# Side-chain replacements in a minibinder for a Paenibacillus YD repeat-containing protein

Target, a Paenibacillus YD repeat-containing protein or possibly one domain of it: MLTLSGLLDLLPTGEVARVDYAQDDEWYVTRRHGDGAIVYCDQHGKHSDEVIKLTESNLEASYTIL

Starting binder, 88 residues: MLKIKVEESAKKIEDYIFVLHLSSEISGKPLILGIDKDGDVELVSADDISDILLEQIEEAKSEPNSLNEVLKELKELAIKEYEKVKNQ

In silico complex, binder last:
Amino acid sequence: MLTLSGLLDLLPTGEVARVDYAQDDEWYVTRRHGDGAIVYCDQHGKHSDEVIKLTESNLEASYTIL
Amino acid sequence: MLKIKVEESAKKIEDYIFVLHLSSEISGKPLILGIDKDGDVELVSADDISDILLEQIEEAKSEPNSLNEVLKELKELAIKEYEKVKNQ
Repeated sequence: MLTLSGLLDLLPTGEVARVDYAQDDEWYVTRRHGDGAIVYCDQHGKHSDEVIKLTESNLEASYTIL
Repeated sequence: MLKIKVEESAKKIEDYIFVLHLSSEISGKPLILGIDKDGDVELVSADDISDILLEQIEEAKSEPNSLNEVLKELKELAIKEYEKVKNQ
């Protein structure tokens, strides 16, 4: 759906996106209020402070805004 | 080749082992990269990241060829800059 660069452009603050890694794991991210950082969250947007990183997995993943 | 200026850097700020303040040489738009304690690179502040990525592609004559490749090159830049100072 989206690449990481597309996610960075389009994910609105407080909205949730699904991260689809090559290994079939499902993860979620949201754009955090305040600073707009993209952080890992549950499927409902309840987030940690873990900011998404420029890892190979994240650069190769697909992102779908929910 | 990235058209990115290194404005300043610092070791051991808050939760990062390295923080790097950059700007686009094309537009002057700022961005901040960080390396965490595990060695992973993060976009600490990049409000204009999409514009920065796009202008890097449009101004490049060879590489990078995609917006995600610019992100890879930014990651590599952060690592390279940290390597210059980590032994100081």

The site on the target combined helical residues (L4, S5, L8, D9, E56, L59 and E60) with loop residues (T3 and the stretch from V51 to T55). The structures described here were computed, and every change in binding is a prediction rather than a measurement.

In the starting model, the binder's fourth strand ran beside the target's loop, with binder V41 hydrogen-bonded to target L54, backbone to backbone. Binder D36 and E42 formed salt bridges with target K53. From the binder's first helix, I49 and S50 met target L8 and D9, while its second helix brought N68, L71, K72 and K75 to the site. Each mutant was made from the best design up to that point, called the current lead, and compared with it. All replacements were in the binder.

1. S50T was predicted to be helpful and became the current lead. Threonine kept both the serine's hydrogen bond to target D9 and its close contact with that residue. The added methyl group may have steadied the hydroxyl, but the contacts themselves did not explain the gain.

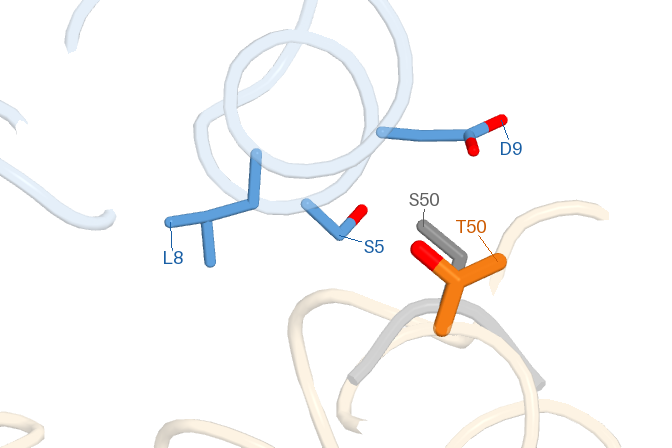
S50T beside target S5, L8 and D9, with the old side chain in gray, the new one in orange and target residues in blue. In every panel, a dashed line is a polar contact in that particular model; a bond that most other predictions lack is treated as absent in the text.

2. K61G was predicted to be harmless, ranking about level with the current lead, and was not kept. The position lay in a binder loop, where neither lysine nor glycine made lasting contact with the target. The long, charged side chain appeared dispensable.

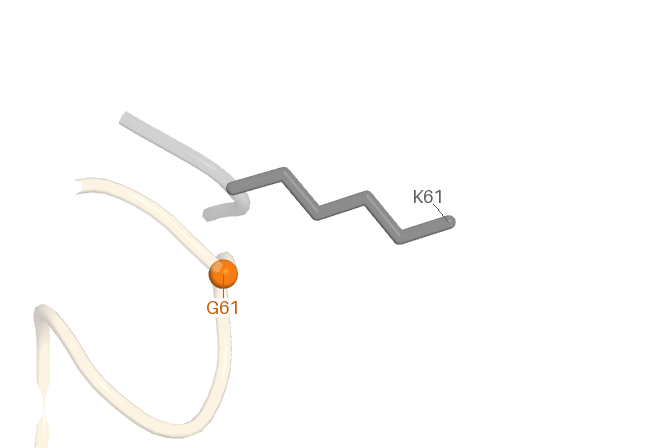
K61G, with no target residue near enough to draw.

3. L53Y with N68I came out as harmful in the prediction. Binder N68 had hydrogen-bonded to the backbone of target L4, S5 and L59, whereas isoleucine, which has no polar side-chain atoms, only brushed them. The tyrosine lost the old leucine's faint contact with target S5, and binder L71 came away from target S5 and L8. The missing hydrogen bonds were a plausible cause, though the tyrosine may have shared the blame.

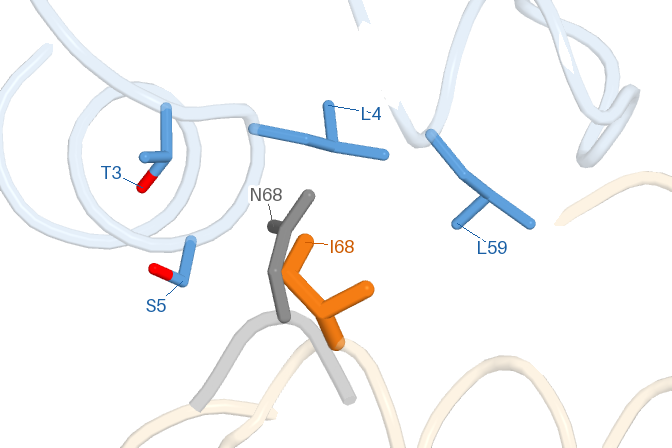
N68I with target T3, L4, S5 and L59.

4. The pair V41A and L67F was predicted to be very harmful, leaving no reliable model of the complex. Binder V41 had supplied the backbone link to target L54, and binder L67 had just grazed target S5. Alanine can make the same backbone bond but favors strands less than valine does, while phenylalanine needs more room than leuc­ine. Either could have unsettled the fit.

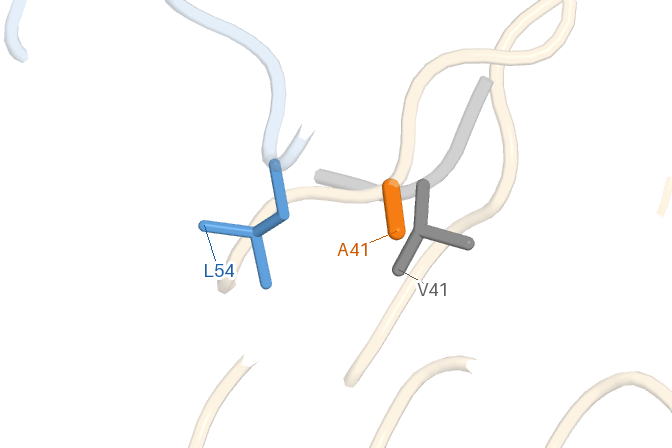
V41A near target L54, with the mutant laid onto the earlier design's pose.

5. For D36H and D40Y together, the predicted effect was strongly harmful, and the binder could not be placed with confidence. Both aspartates had attended target K53, binder D36 through a salt bridge and binder D40 by lying against it. Exchanging them for largely uncharged rings probably deprived that lysine of a favorable acidic setting.

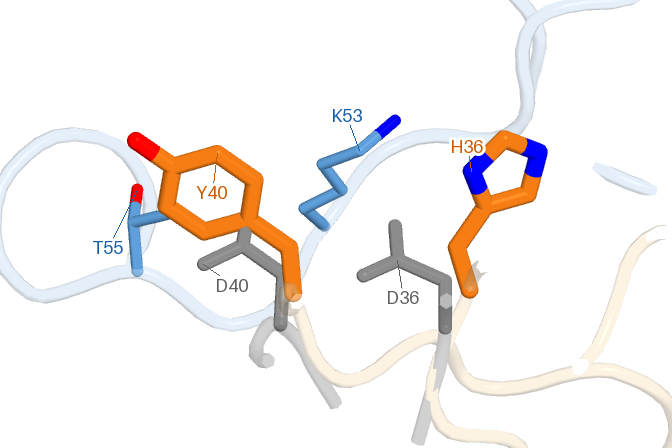
D40Y and D36H with target K53 and T55.

6. E8K was predicted to be harmful. This position on the binder's first strand had no persistent target contact with either side chain, yet binder N68 lost its hydrogen bond to the backbone of target L4. The charge reversal may have acted indirectly, by a route the contacts did not reveal.

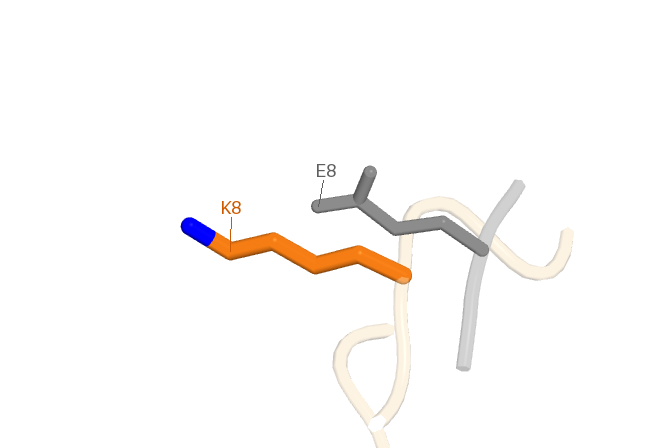
E8K, with no target residue close enough to be shown.

7. D48N with L67P was predicted to be very helpful, and both replacements entered the current lead. Binder position 48 stayed clear of the target, and the proline grazed target S5 much as the leucine had. The new contact arose elsewhere, between binder L71 and target L54. Proline often suits the beginning of a helix and may have set up the second helix for binding, but its effect was not separated from the loss of charge at position 48.

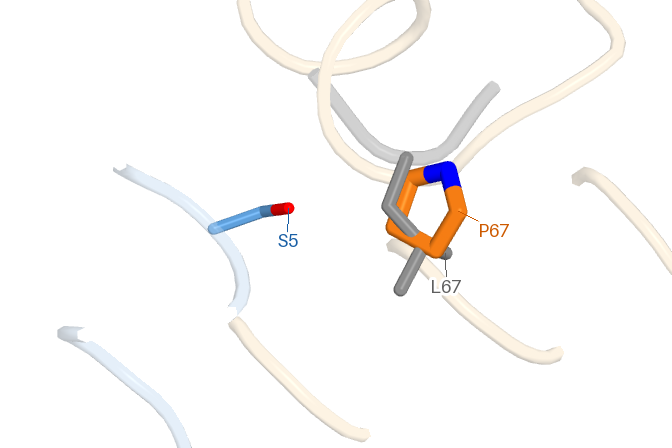
L67P beside target S5.

8. A large harmful effect was predicted for K72L with K75H. The new side chains still lay against target L59 and L54, respectively, but leucine could not keep the salt bridge from binder K72 to target E60. Binder V41 lost its packing against target L54, and binder N68 gained a hydrogen bond to target S5 while losing its hold on T3 and the L4 backbone. Lysine may suit this edge because it offers both a greasy stem for the leucines and a charged tip.

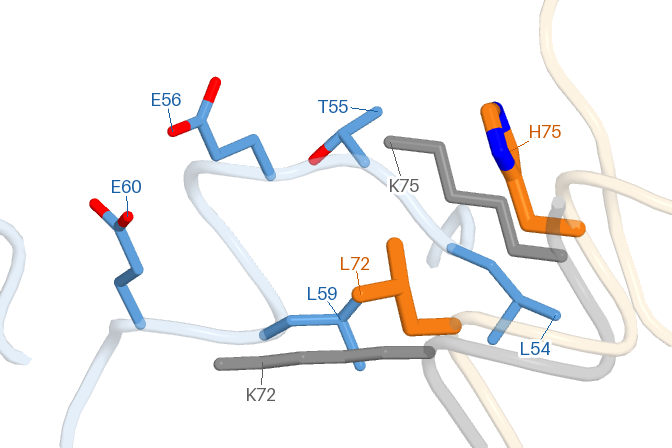
K75H and K72L with target L54, T55, E56, L59 and E60.

9. E42K plus K75R was predicted to be harmful. Binder E42 had formed a salt bridge with target K53, and its replacement put a like charge against that lysine while also touching target V51. Binder D38 and D40 took up salt bridges to target K53, and the arginine added a hydrogen bond to the target L54 backbone. Binder L43 gained contact with that leucine as binder L71 lost it. The new bonds did not yield a better design, possibly because the charge reversal cost more than they returned.

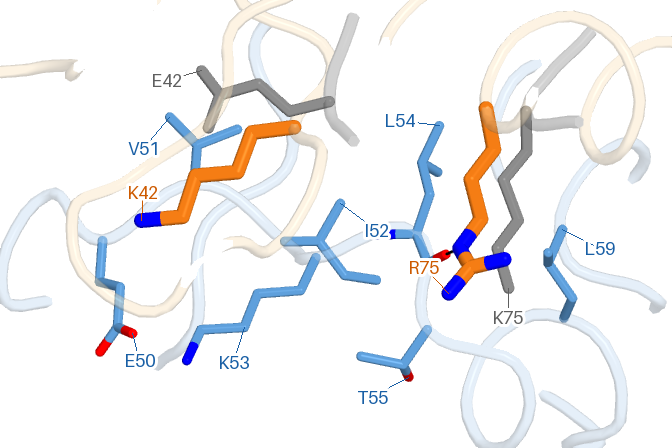
K75R and E42K among target residues including V51, K53, L54 and L59.

10. L53F, on its own, was predicted to be very harmful. The ring pressed against target S5, which the leucine had only skimmed. Binder T50 and N68 picked up hydrogen bonds to target D9 and S5, respectively, but packing was lost between binder V41 and target L54, binder I49 and target L8, and binder N68 and target S5. A bulky residue here seemed to prop the surfaces apart, which would also fit the earlier tyrosine mutant.

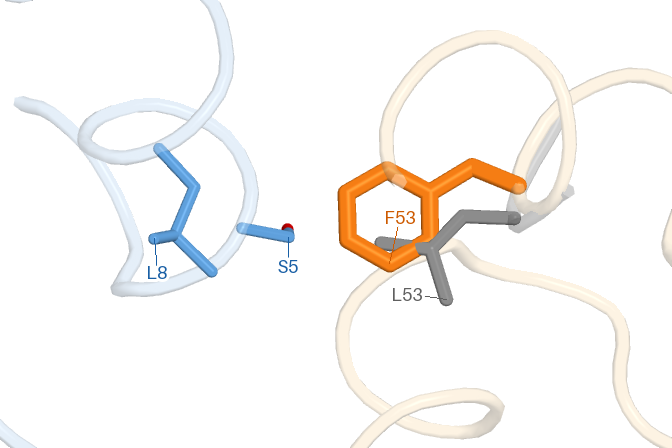
L53F with target S5 and L8.

11. Together, L71M, K72E and K75F were predicted to be severely harmful, and no trustworthy binding arrangement emerged. Binder L71 had nestled among target L4, S5, L8, L54 and L59, with the two lysines alongside. Glutamate at position 72 would be expected to repel target E60, the lysine's former partner. With the hydrophobic contacts reshaped at the same time, no single replacement could be blamed.

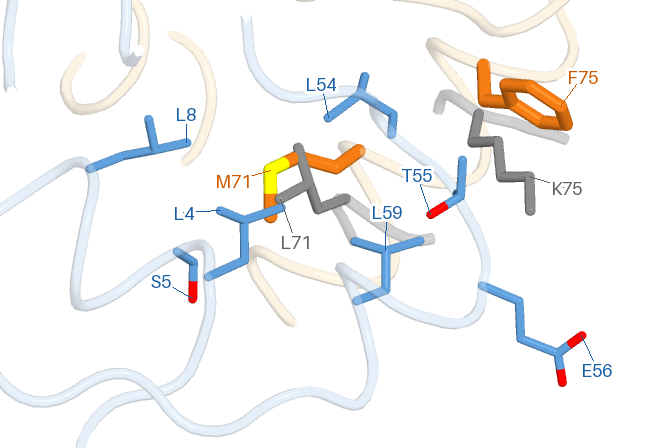
L71M and K75F with target residues including L4, L8, L54 and L59.

12. The combination of L53A, I57V and K61G was predicted to be helpful, and all three passed into the current lead. None of the new residues made sustained contact with the target. The alanine gave up a glancing touch on target S5, and binder L71 no longer reached target L54, so added contacts did not explain the gain. Since K61G alone had been neutral in an earlier design, trimming the first helix was the likelier source, although neither L53A nor I57V was tested alone.

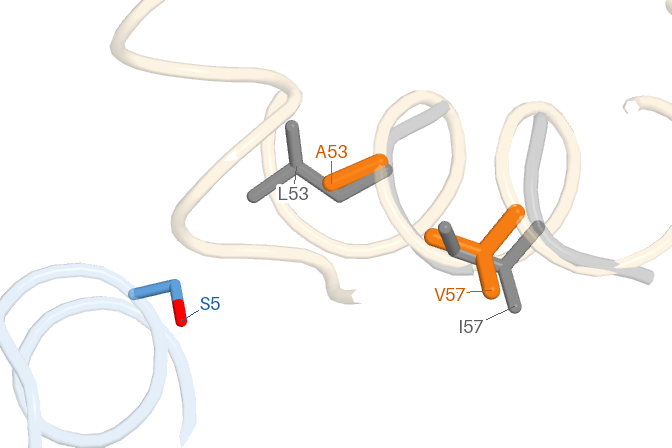
L53A and I57V near target S5.

13. L71F was strongly harmful by prediction. Phenylalanine met the same target residues as leucine had: L4, S5, L8 and L59. Binder L43 and P67 gained contacts with target L54 and S5, respectively, but binder N68 lost its contact with target T3 and hydrogen bonds to target L4 and S5. The ring was hydrophobic enough for this patch, but its shape apparently displaced the neighboring polar anchor.

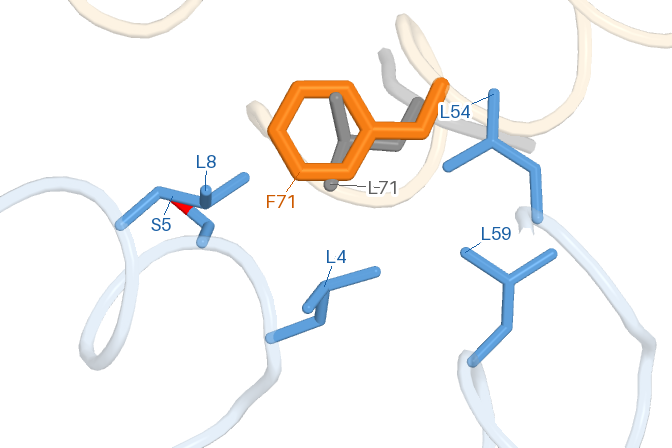
L71F among target L4, S5, L8, L54 and L59.

14. D40T, T50Y and L71I were jointly predicted to be very harmful, with no dependable docking. They altered separate parts of the interface, where binder D40 had lain against target K53, binder T50 against target D9, and binder L71 against the leucine patch. A lost charge, a much larger side chain and a branch moved closer to the helix backbone were all possible causes.

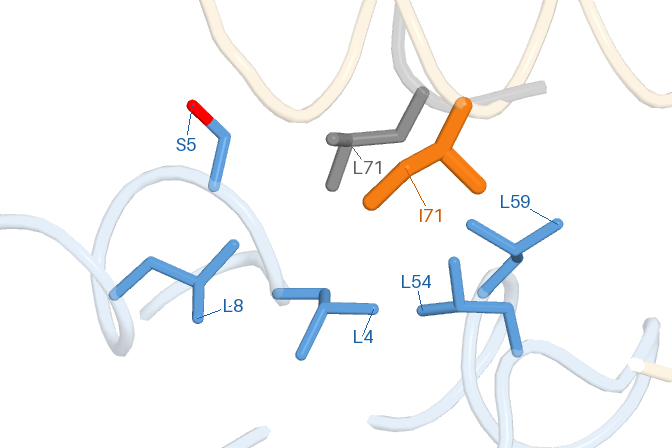
L71I with target L4, S5, L8, L54 and L59.

15. The prediction for V41Y, E42D and L71I was also very harmful. The binder adopted a different pose in which none of these positions kept a stable contact with the target. Gone were the backbone bond from binder position 41 to target L54, the salt bridge from position 42 to target K53, and the hydrophobic fit at position 71. E42D and L71I look conservative, but they change reach and shape, and their effects could not be separated from the tyrosine's.

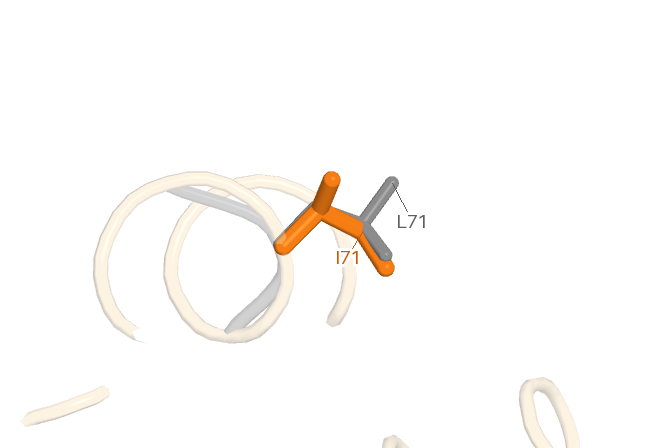
L71I, with the old binder laid onto the new pose and no target residue near enough to draw.

16. L43R with I49L was predicted to do considerable harm, and the placement of the binder became uncertain. Both original side chains had rested on target L8. Arginine would bring a charge into that hydrophobic contact, which made it the more obvious suspect, though the altered branching at position 49 could also have mattered.

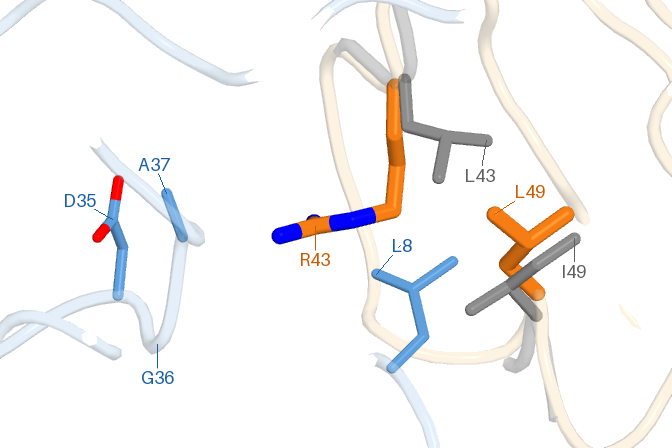
L43R and I49L with target L8, D35, G36 and A37, the mutant laid onto the earlier design's pose.

17. L54P and P67D in combination were predicted to be highly harmful, and the pose shifted. Binder position 54 touched the target neither before nor after, but proline inside the first helix would be expected to distort it. The aspartate made a backbone hydrogen bond to target S5, while binder N68 lost its own backbone bond to that serine and its packing against target T3 and S5. New contacts from binder N68 to target L59 and from binder K75 to the target L54 backbone evidently did not compensate.

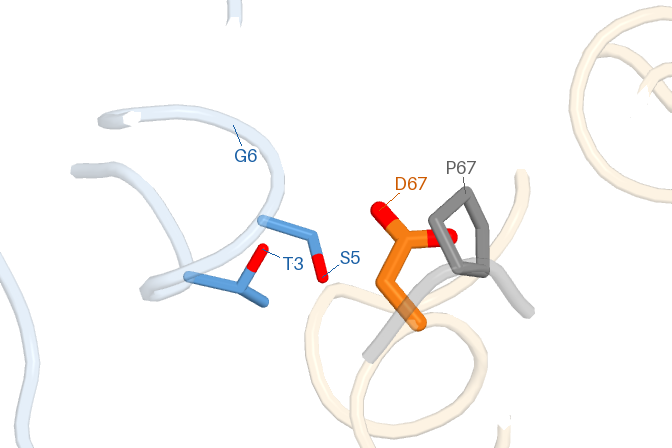
P67D with target T3, S5 and G6.

The best design overall was mutant 12, which carried D48N, S50T, L53A, I57V, K61G and L67P. It was predicted to bind far better than the starting design, and its interface was modelled with confidence.

Final binder: MLKIKVEESAKKIEDYIFVLHLSSEISGKPLILGIDKDGDVELVSADNITDIALEQVEEAGSEPNSPNEVLKELKELAIKEYEKVKNQ

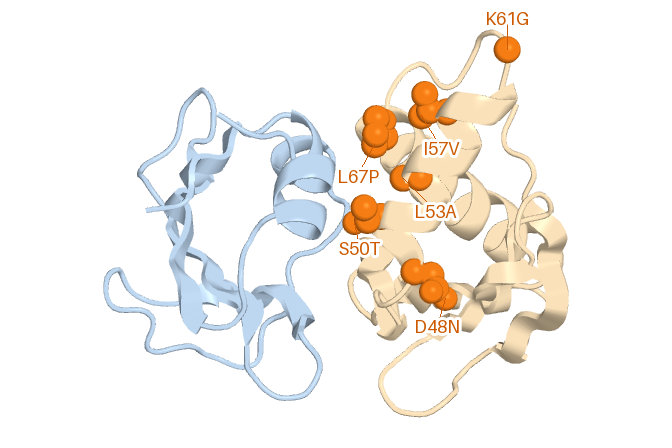
The whole final complex, with the target in pale blue, the binder in pale orange and the side chains that differ from the start as orange spheres.

The predictions favored a binder that covered the target's leucine patch with well-fitted aliphatic side chains. Binder L71 sat against target L4, S5, L8 and L59, with binder L43 and I49 also covering L8. Beside them, binder N68 provided a small polar side chain that bonded to the backbone of target L4, S5 and L59. Along the target's loop, the favored arrangement was a strand with binder V41 paired to the L54 backbone and the acidic D36, D40 and E42 around target K53. Lysines at binder positions 72 and 75 lay on target L59 and L54, with K72 also reaching target E60. Much of this evidence came from combined replacements, so it supported these groups more firmly than their individual members.

At the rim, the predictions favored threonine at binder position 50 against target D9 and, in combination with other replacements, alanine at 53 and proline at 67. The clearest things to avoid were aromatic rings at binder positions 53 and 71, since phenylalanine alone at either was predicted to be very harmful. Less directly, the predictions argued against removing the acids around target K53, placing a charge against target L8, giving up the lysine beside target E60, or putting proline inside the first helix.